The target, deoxyuridine 5'-triphosphate nucleotidohydrolase, poses a problem of mixed chemistry. At this site, exposed leucine, methionine and proline side chains lie among backbone polar groups and a few charges. A binder has to cover the nonpolar surface while compensating any polar group that it cuts off from water.

Target sequence: MKIKLEIKRLPHGANLPFPSYASEGAAGMDVVSAEDVILQPMQRYPVKTGFAVAIPNGYEIQVRARSGLALKHGIACPNAPGTIDSDYRGEVKILLINLGSEAFEIKRGDRIAQLILASVTQAVFCEVTDLDDTQRGHNGFGSTGI

Starting design, a 94-residue minibinder: GSMSVAERVKQMRKILKTVAKGFLKLGADKKDIDEFKKIAIEMVKAKSKKEEAKKMKELEKAAKKMIKNSKDPAGTLALVPAFVQVLKAFVADK

Backbone model:
């Protein structure tokens, strides 16, 4: 099932592709950088993407690092899985850190992360005096029944 | 995977050299850092999913000790998950 996602292009995102799925079955959309940046070892930087989105209620966008960047260059998303809430209207930015030993160059148009649209389930607590007994009972961590 | 075990270990050692400097700057104890690095390398070398899981538990324990003994525990805690993300990419590439 596909959900419509409103997207607004910002001026510095001109002529860049919007996030897209690499295949029909892909869980995440590739997102590109809207800027040139050189990340020094241990430098953090929120890379601009040149767009903003309106996420429908009941959904969020998760930011996931590309495994190829992690493997080849030591690039991580420090707040992965990052969460973009449905009420956020600012520019989508991808926080990256370079854990490698050499400077890493990001060029405008490079794929830097994946975005995953995910459903959000909120809990409503119902206070009770007792919980139903189960075979596991109070043995939450694999206790052998002391 | 795209790299041999020896190539993965070589690349991980380069990453660990950089990350260790970050931990030192945050005031983590050198002995704790060295233990953390050793376990990370052993995890890259692990030959089975069972051994990987065992090494991950050891890494978590070593990380907790390093964070506890650090002069900046919050900063040290913030760096660990970023490194673990990279480490998991190396482990999955096998």
């Amino acid at each position: 099932m596909k959900i419509k996602l409103e997207i607004k292009r910002l001026p510095h995102g001109a002529n860049l592709p919007f996030p897209s799925y690499a295949s029909e079955g892909a869980a995440g959309m590739d997102v590109v950088s809207a800027e040139d940046v050189i990340l020094q070892p241990m430098q953090r930087y929120p890379v601009k993407t040149g767009f903003a989105v309106a996420i429908p209620n009941g959904y969020e966008i998760q930011v996931r690092a590309r495994s190829g960047l992690a493997l080849k260059h030591g690039i991580a998303c420090p707040n992965a899985p990052g969460t973009i809430d449905s009420d956020y209207r600012g520019e989508v930015k991808i926080l990256l850190i370079n854990l490698g030993s050499e400077a890493f160059e990001i060029k405008r148009g490079d794929r830097i992360a994946q975005l995953i649209l995910a459903s959000v389930t909120q809990a409503v607590f119902c206070e009770v005096t007792d919980l139903d007994d189960t075979q596991r009972g109070h043995n939450g961590f694999g206790s052998t029944g002391i | 995977g795209s790299m041999s075990v020896a190539e993965r270990v070589k690349q991980m050692r380069k990453i660990l050299k950089t990350v260790a400097k970050g931990f030192l700057k945050l005031g983590a104890d050198k002995k704790d850092i060295d233990e953390f690095k050793k376990i990370a390398i052993e995890m890259v070398k692990a030959k089975s999913k069972k051994e990987e899981a065992k090494k991950m538990k050891e890494l978590e324990k070593a990380a907790k000790k390093m964070i506890k003994n650090s002069k900046d525990p919050a900063g040290t805690l913030a760096l660990v998950p970023a490194f673990v993300q990279v480490l998991k990419a190396f482990v999955a590439d096998k």

All structures and binding outcomes here are computed, not measured.

The binder meets the target mainly through helices 1 and 4. On helix 1, Ile15, Thr18 and Val19 gather around target Leu99. On helix 4, Gln85 hydrogen-bonds to the backbone of target Cys77, while Phe90 and Asp93 rest against target Leu71. Each step makes substitutions in the template, meaning the best design so far. Residues belong to the binder unless marked as the target's.

## Step 1

Q: Which direction does predicted binding move with S2G/T18D/A82M/Q85K?

A: Sharply downward, and no reliable bound arrangement emerges. In the template, Thr18 nestles against target Met42, Leu99 and Gly100 and hydrogen-bonds to that glycine's backbone. Both Thr18 and Gln85 become charged, which may make them costly to bury, though neither substitution is tested alone. The template stays.

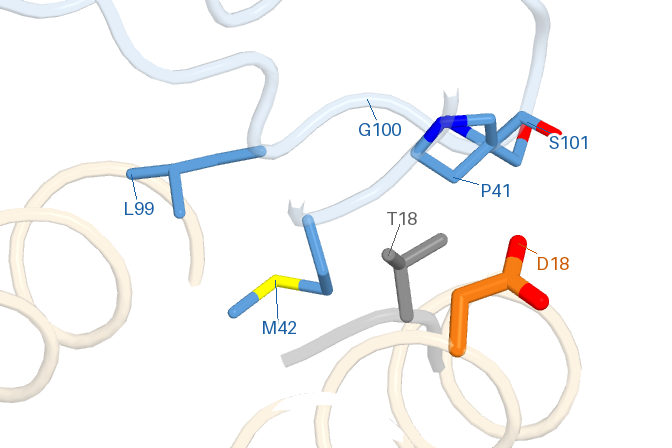
T18D near target Met42, Leu99 and Gly100, with the old side chain gray, the new one orange and target residues blue. Only one of the repeated predictions is pictured each time, with dashes for its possible hydrogen bonds; the text counts only contacts that most of the models share.

## Step 2

Q: Does I15V/G22Q/I41L/G75K damage predicted binding?

A: It does; modelled binding suffers. On helix 1, Val15 still touches target Leu99, and Gln22 reaches target Met42, which glycine only grazed. Positions 41 and 75 have no lasting target contact before or after. The contacts do not explain the decline, and the substitutions are dropped.

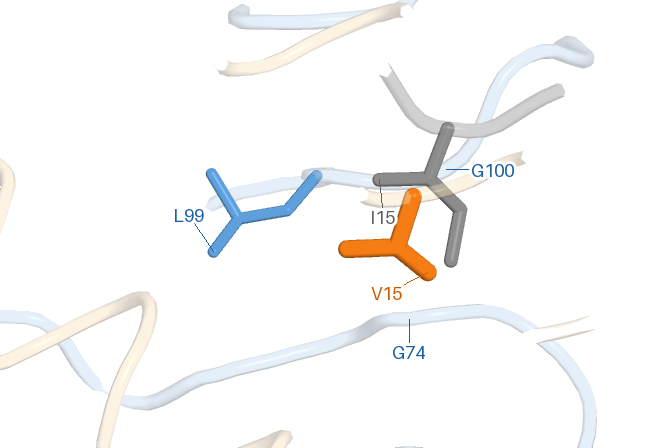
I15V beside target Gly74, Leu99 and Gly100.

## Step 3

Q: With G22E/G75K/P81E, is the binder expected to become less sticky?

A: Yes, it is predicted to be less sticky. Glu22 lies against target Met42, while positions 75 and 81 on helix 4 remain off the interface. G75K is shared with step 2 and might act indirectly, but nothing isolates it. The template is unchanged.

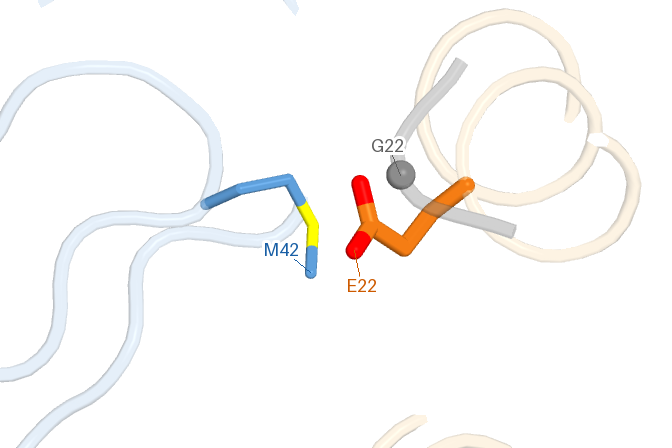
G22E beside target Met42.

## Step 4

Q: Which way does computed binding move with S2A/A82D?

A: Nowhere; it stays about flat. Ala82 on helix 4 only skims the target, whereas Asp82 forms a salt bridge with target Arg44 and meets target Pro78 and Ile97. Gln11 and Thr18 gain hydrogen bonds to the target backbone, and position 2 loses a faint touch on target Leu71. The cost of stripping water from the carboxylate may cancel the gains. Neither substitution is kept.

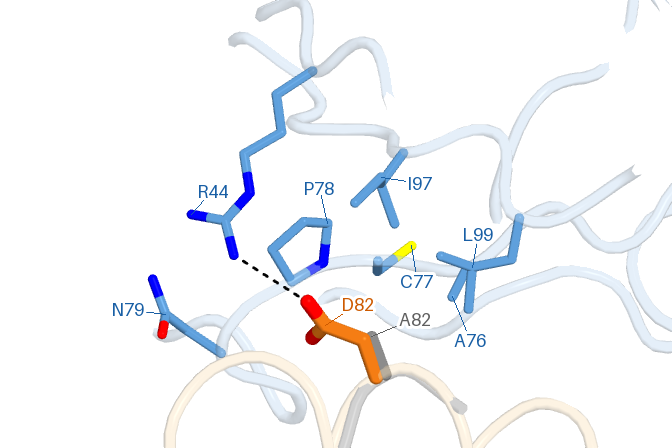
A82D among target Arg44, Pro78 and Ile97.

## Step 5

Q: Assess whether I15R/Q85F/F90Y/D93P harms modelled binding.

A: It does, severely, and the binder can no longer be placed with confidence. Several causes are plausible. Arg15 brings charge to a position that faced target Leu99, Phe85 has no side-chain group to hydrogen-bond with target Cys77, and Pro93 may distort the end of helix 4 near target Leu71. The template stays.

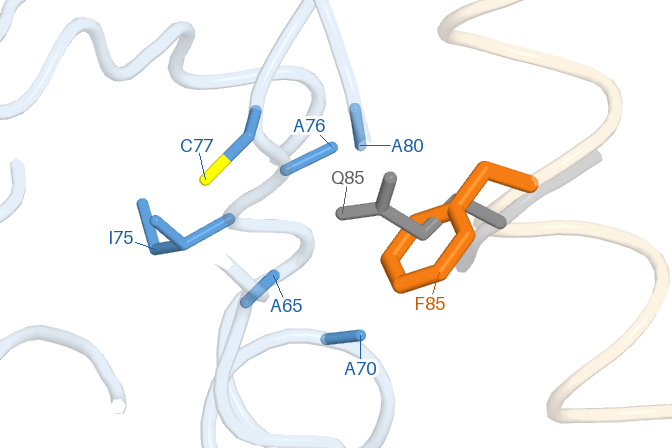
Q85F near target Ala65, Ala76 and Cys77.

## Step 6

Q: Does Q85W/D93V make the binder less sticky in the prediction?

A: Yes, less sticky, so both are discarded. Val93 touches target Leu71 just as aspartate did. Trp85, however, leans on target Ala65, giving up glutamine's contact with target Ala76 and its hydrogen bond to target Cys77. That lost bond is the likelier cause, since extra bulk cannot satisfy a backbone polar group.

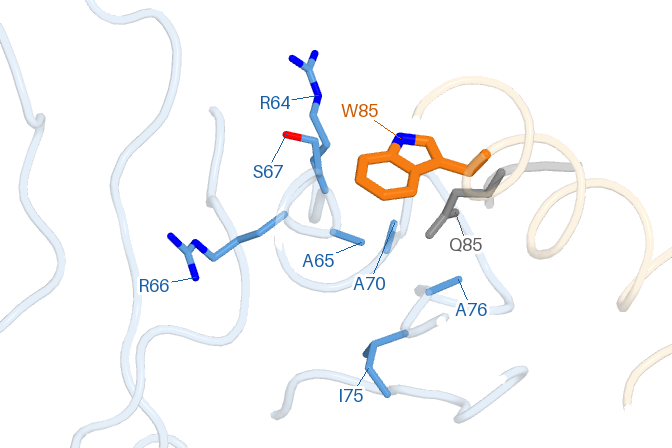
Q85W near target Ala65, Ala70 and Ala76.

## Step 7

Q: Where does predicted binding go with G22W/A82L?

A: Downward. Trp22 covers target Met42 and Leu82 reaches target Pro78 and Ile97, where the smaller originals made only slight contact. Despite further gains at Ile15 and Thr18, Val19 comes away from target Leu99, suggesting that the added bulk shifts helix 1. The template is unchanged.

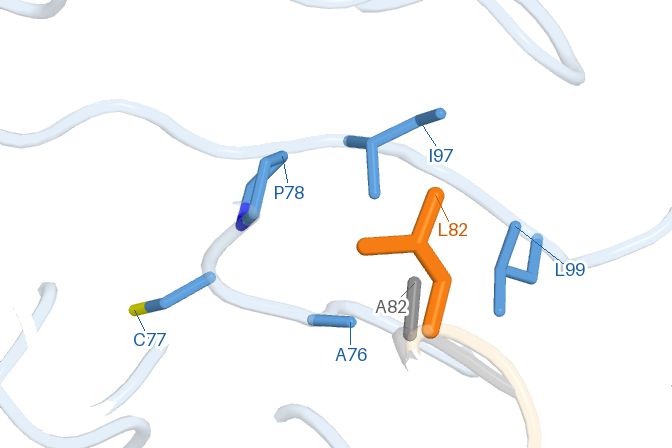
A82L facing target Pro78, Ile97 and Leu99.

## Step 8

Q: Does A20G/F90I damage computed binding?

A: It doesn't; predicted binding improves. Ile90 keeps the contact that phenylalanine had with target Leu71, and position 20 on helix 1 stays clear of the target. Ala89 now meets target Ala70, and Gln11 hydrogen-bonds to the backbone of target Leu71. The smaller side chain at 90 may let helix 4 settle closer, although Gly20 could also contribute. Both substitutions enter the template.

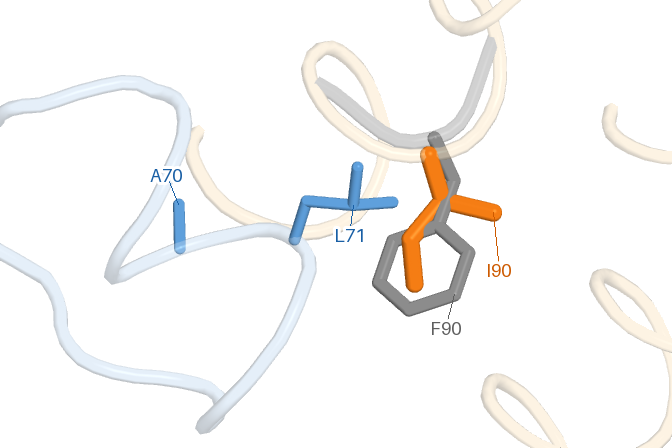
F90I beside target Ala70 and Leu71.

## Step 9

Q: With I15V/G22E/E35K/A82L, is the binder expected to become less sticky?

A: No, it is predicted to be stickier, and all four carry forward. Leu82 extends to target Pro78 and Ile97, Glu22 meets target Met42, and Val15 holds on to target Leu99. Lys35 on helix 2 is off the interface. Val86 gains target Ala76, while Leu79 draws back from target Met42.

Leucine plausibly suits the nonpolar patch that alanine hardly reached. Yet I15V, G22E and A82L each appeared in an earlier losing set, so their value seems to depend on the other residues present.

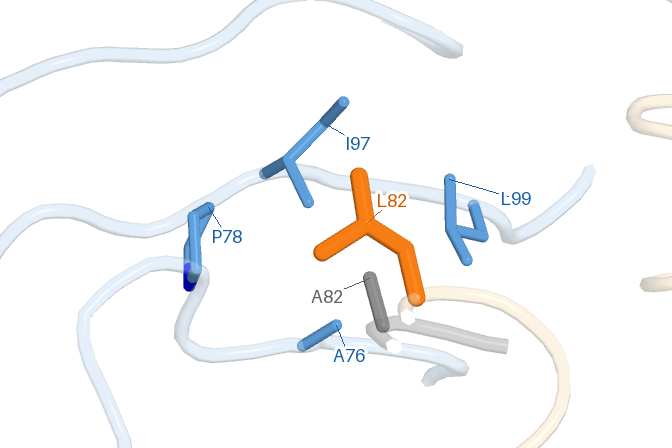
A82L among target Ala76, Pro78, Ile97 and Leu99.

## Step 10

Q: Which direction does modelled binding take with T18K/F83Y?

A: Steeply downward, with no dependable complex. Thr18 combined a snug fit against target Met42 and Leu99 with a hydrogen bond to target Gly100, and a long, charged lysine probably cannot do both. Phe83 on helix 4 only brushed target Leu99, but its replacement may share the blame. The template stays.

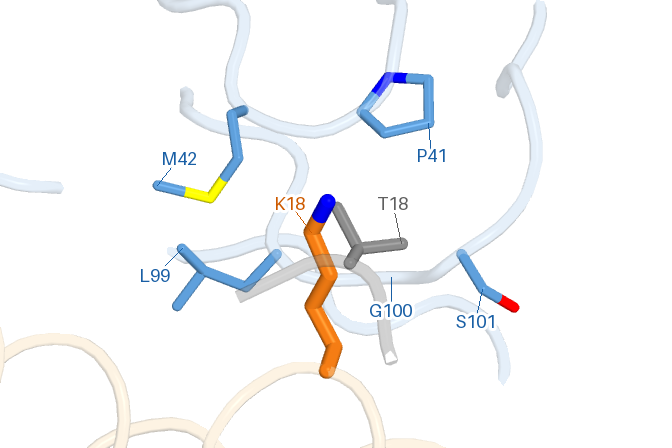
T18K near target Met42, Leu99 and Gly100.

## Step 11

Q: Assess whether T18Y/Q85S damages predicted binding.

A: It does, badly, leaving the binder's placement uncertain. Both substitutions replace residues that hydrogen-bond to the target backbone, at its Gly100 and Cys77. Tyrosine may be too large for the first site and serine too short for the second. Neither is kept.

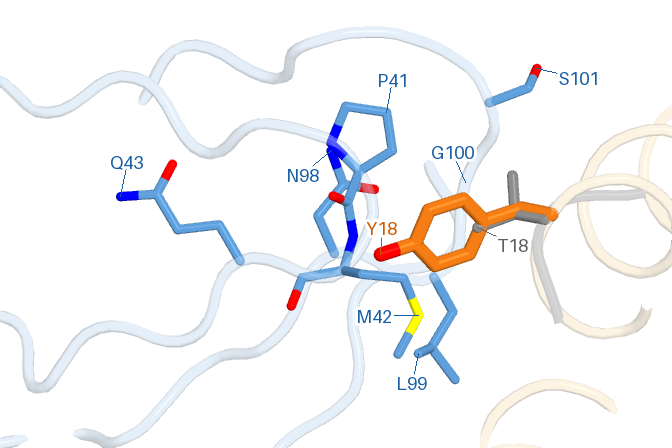
T18Y, laid onto the earlier design's pose, near target Met42, Leu99 and Gly100.

## Step 12

Q: Is the K14M/L79F variant computed to be less sticky?

A: Yes, less sticky. Both positions were at the fringe of the interface. Now Met14 on helix 1 presses against target Glu102 and Phe79 on helix 4 against target Met42, while Val86 loses target Ala76. Removing a positive charge near the glutamate may cost more than the new packing returns. The template is unchanged.

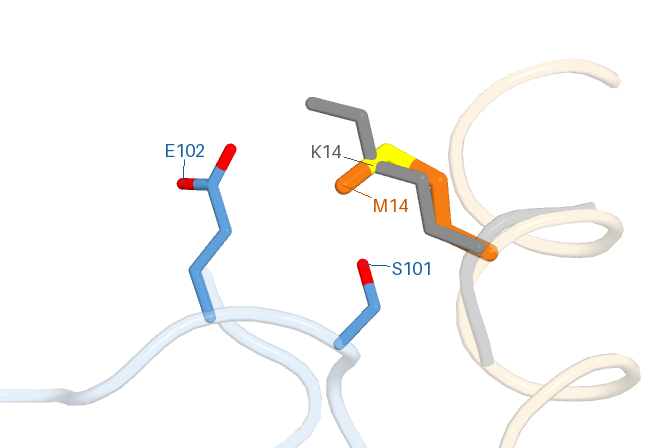
K14M beside target Ser101 and Glu102.

## Step 13

Q: Which way does predicted binding move with S2Q/T18L/Q85N?

A: Far downward, and no convincing bound structure is found. Ser2 had no stable contact to lose. Leu18 offers nonpolar surface without threonine's hydroxyl, and Asn85 keeps the amide on a shorter arm. Hydrogen-bond geometry at target Gly100 and Cys77 may therefore matter more than general chemical resemblance. The set is dropped.

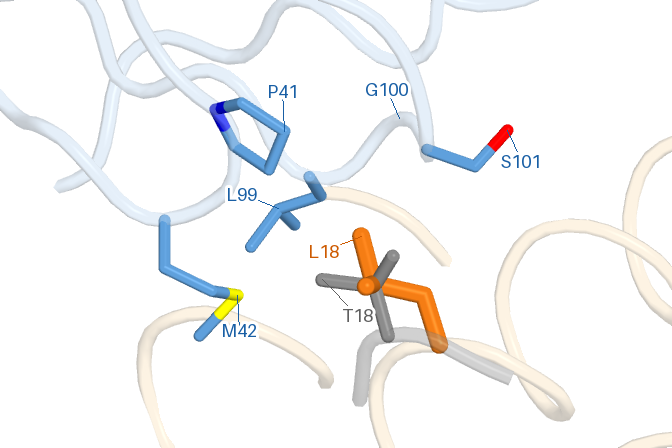
T18L near target Met42, Leu99 and Gly100.

## Step 14

Q: Does R8F/Q11V/E22R harm modelled binding?

A: It does; predicted binding suffers greatly. Along helix 1, Phe8 gains a hold on target Leu71, Val11 remains as marginal as Gln11, and Arg22 stays on target Met42. Lys14 even forms a salt bridge with target Glu102. However, Met3, Val86 and Ala89 lose target Leu71, Ala76 and Ser67, respectively. Phe8 may displace Met3 and unsettle the neighbouring packing. The template stays.

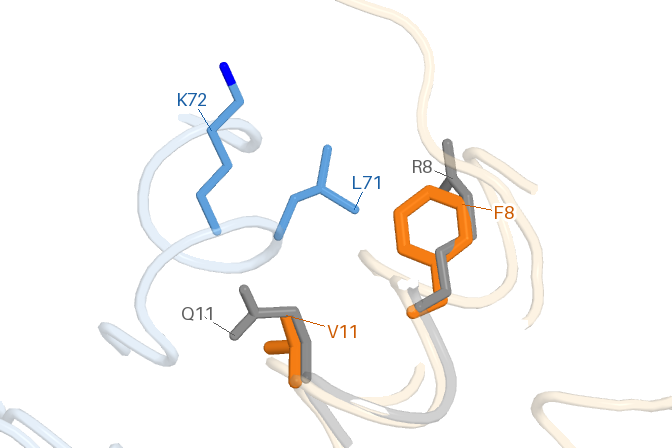
Q11V and R8F beside target Leu71 and Lys72.

## Step 15

Q: With K14T/V15F/I90V, does the binder's predicted stickiness fall?

A: Yes, by a wide margin. Phe15 leaves target Leu99 for target His73, Gly74 and Gly100. Thr14 stays peripheral and Val90 retains target Leu71, but Val86 and Ala89 lose target Ala76 and Ser67. A bulky ring at 15 may wedge the surfaces apart. None of the three is kept.

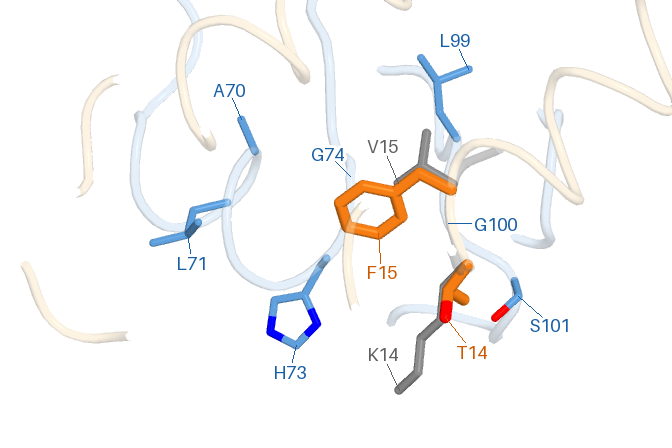
V15F and K14T near target His73, Gly74, Leu99 and Ser101.

## Step 16

Q: Where does computed binding go with V5Q/S70A/L77K?

A: Upward, and this variant becomes the template. Position 5 on helix 1, position 70 in a loop and position 77 on helix 4 make no persistent target contact before or after. Met3 gains target Lys72, while Val86 loses target Ala76. These contacts do not clearly explain the improvement; an indirect effect on the binder's fold or surface is possible.

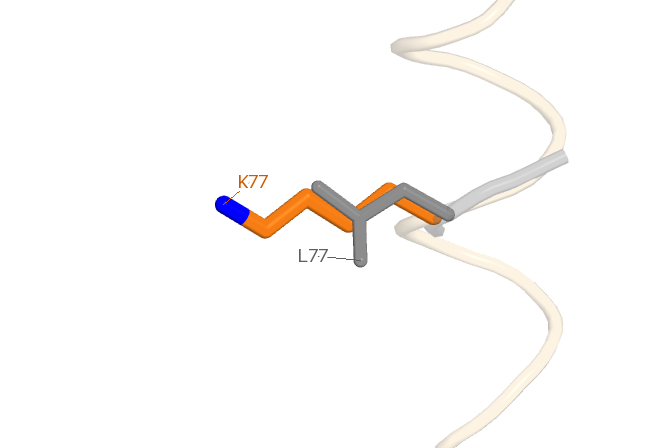
L77K, with no target residue close enough to be drawn.

## Step 17

Q: Assess whether P81E/L82A/A89F/I90F damages predicted binding.

A: It does, heavily. Ala82 gives up leucine's packing against target Pro78 and Ile97. Phe89 spreads from target Ala70 onto target Ala65, Arg66, Ser67 and Leu71, while Phe90 stays on that leucine and Glu81 remains off the interface. Met3 loses target Lys72, and Gln11 loses a hydrogen bond to target Leu71. The paired rings may prop this end of the binder away from the target. The template is unchanged.

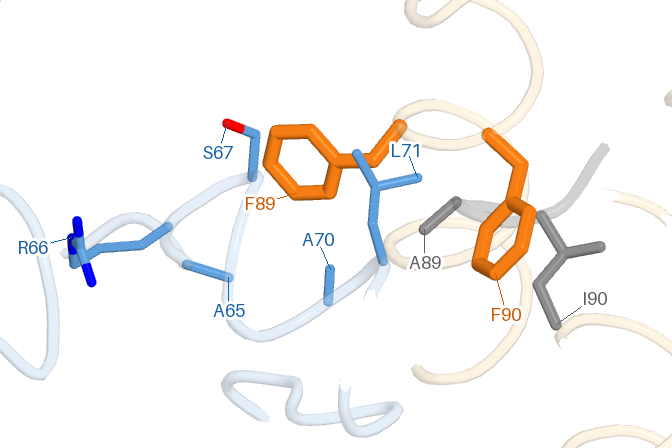
A89F and I90F near target Ala65, Ser67, Ala70 and Leu71.

## Step 18

Q: Is K14R/E22D/L82H/F83L expected to make the binder less sticky?

A: Yes, far less sticky in the prediction, with no trustworthy bound arrangement. His82 puts a polar ring where leucine met target Pro78 and Ile97, and Asp22 shortens the side chain that reached target Met42. Lys14 and Phe83 had only glancing contacts, though Leu83 could alter the binder's own packing. The causes cannot be separated, and the template stays.

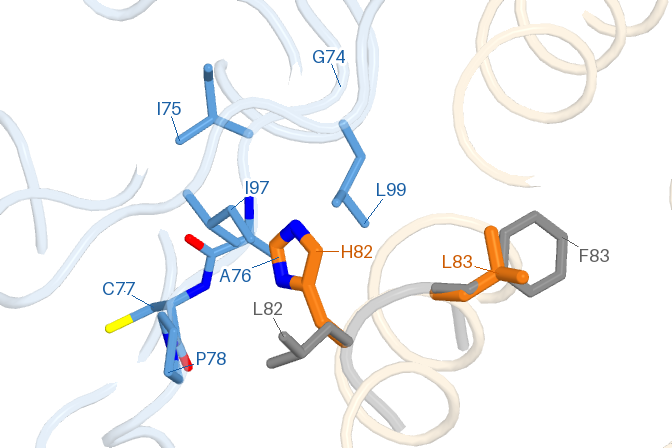
L82H and F83L, laid onto the earlier design's pose, near target Pro78, Ile97 and Leu99.

## Step 19

Q: Which direction does predicted binding move with V15I/S48D/L82A/A89F?

A: Downward. Ile15 adds target Gly74, Phe89 adds target Ala65 and Ser67, and Leu79 and Val86 recover earlier contacts. Asp48 sits in a loop off the interface. Against these gains, Ala82 loses target Ile97 and Met3 loses target Lys72. As in step 17, shrinking position 82 while enlarging 89 seems a poor trade, though the pair is never tested alone. The set is dropped.

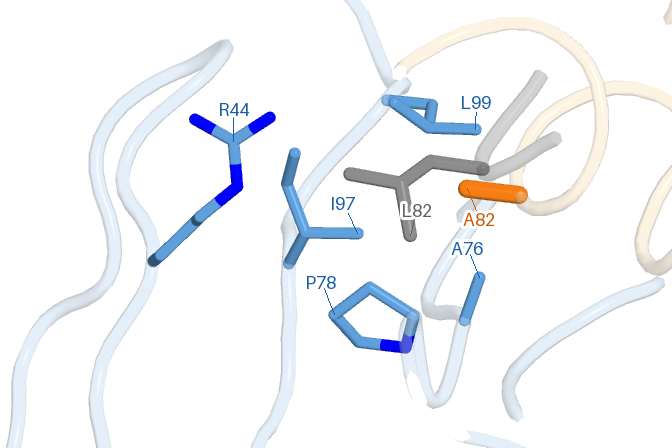
L82A near target Arg44, Pro78 and Ile97.

## What the predictions favor

The overall best design is the template from step 16, which carries V5Q/I15V/A20G/G22E/E35K/S70A/L77K/A82L/F90I. Its predicted binding is far better than the starting design's, and its interface is modelled with confidence.

Final sequence: GSMSQAERVKQMRKVLKTVGKEFLKLGADKKDIDKFKKIAIEMVKAKSKKEEAKKMKELEKAAKKMIKNAKDPAGTKALVPLFVQVLKAIVADK

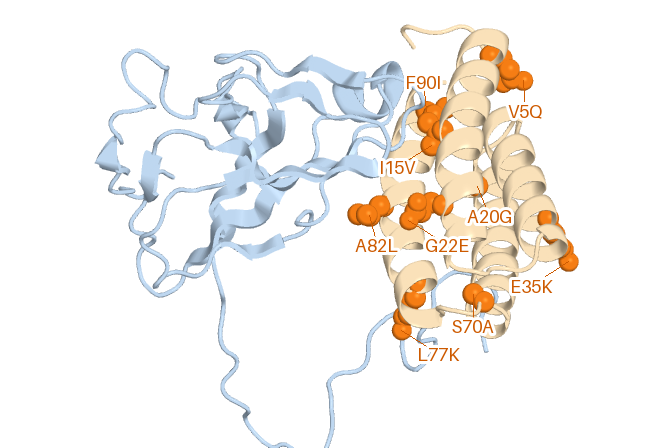
The whole final complex, with the target pale blue, the binder pale orange and side chains that differ from the start as orange spheres.

The predictions favor neutral polar residues that pair with the target's backbone: Thr18 with target Gly100, and Gln85 with target Cys77. Every variant that replaces either fares worse, although always in company with other substitutions. In the final design, Gln11 adds hydrogen bonds to the backbone of target Leu71 and Lys72.

Around these, they favor compact nonpolar side chains. Val15 and Val19 cover target Leu99, Leu82 spans target Pro78 and Ile97, Val86 and Ala89 fit against target Ala70, and Ile90 joins Met3 and Asp93 around target Leu71. Glu22 adds packing against target Met42.

They disfavor variants with charge or a change of size at 18 and 85, and those with aromatic bulk at 15, 22 or 89. Several losing variants add contacts in one place while giving them up in another, so a larger side chain is best judged by whether both helices stay seated on the target.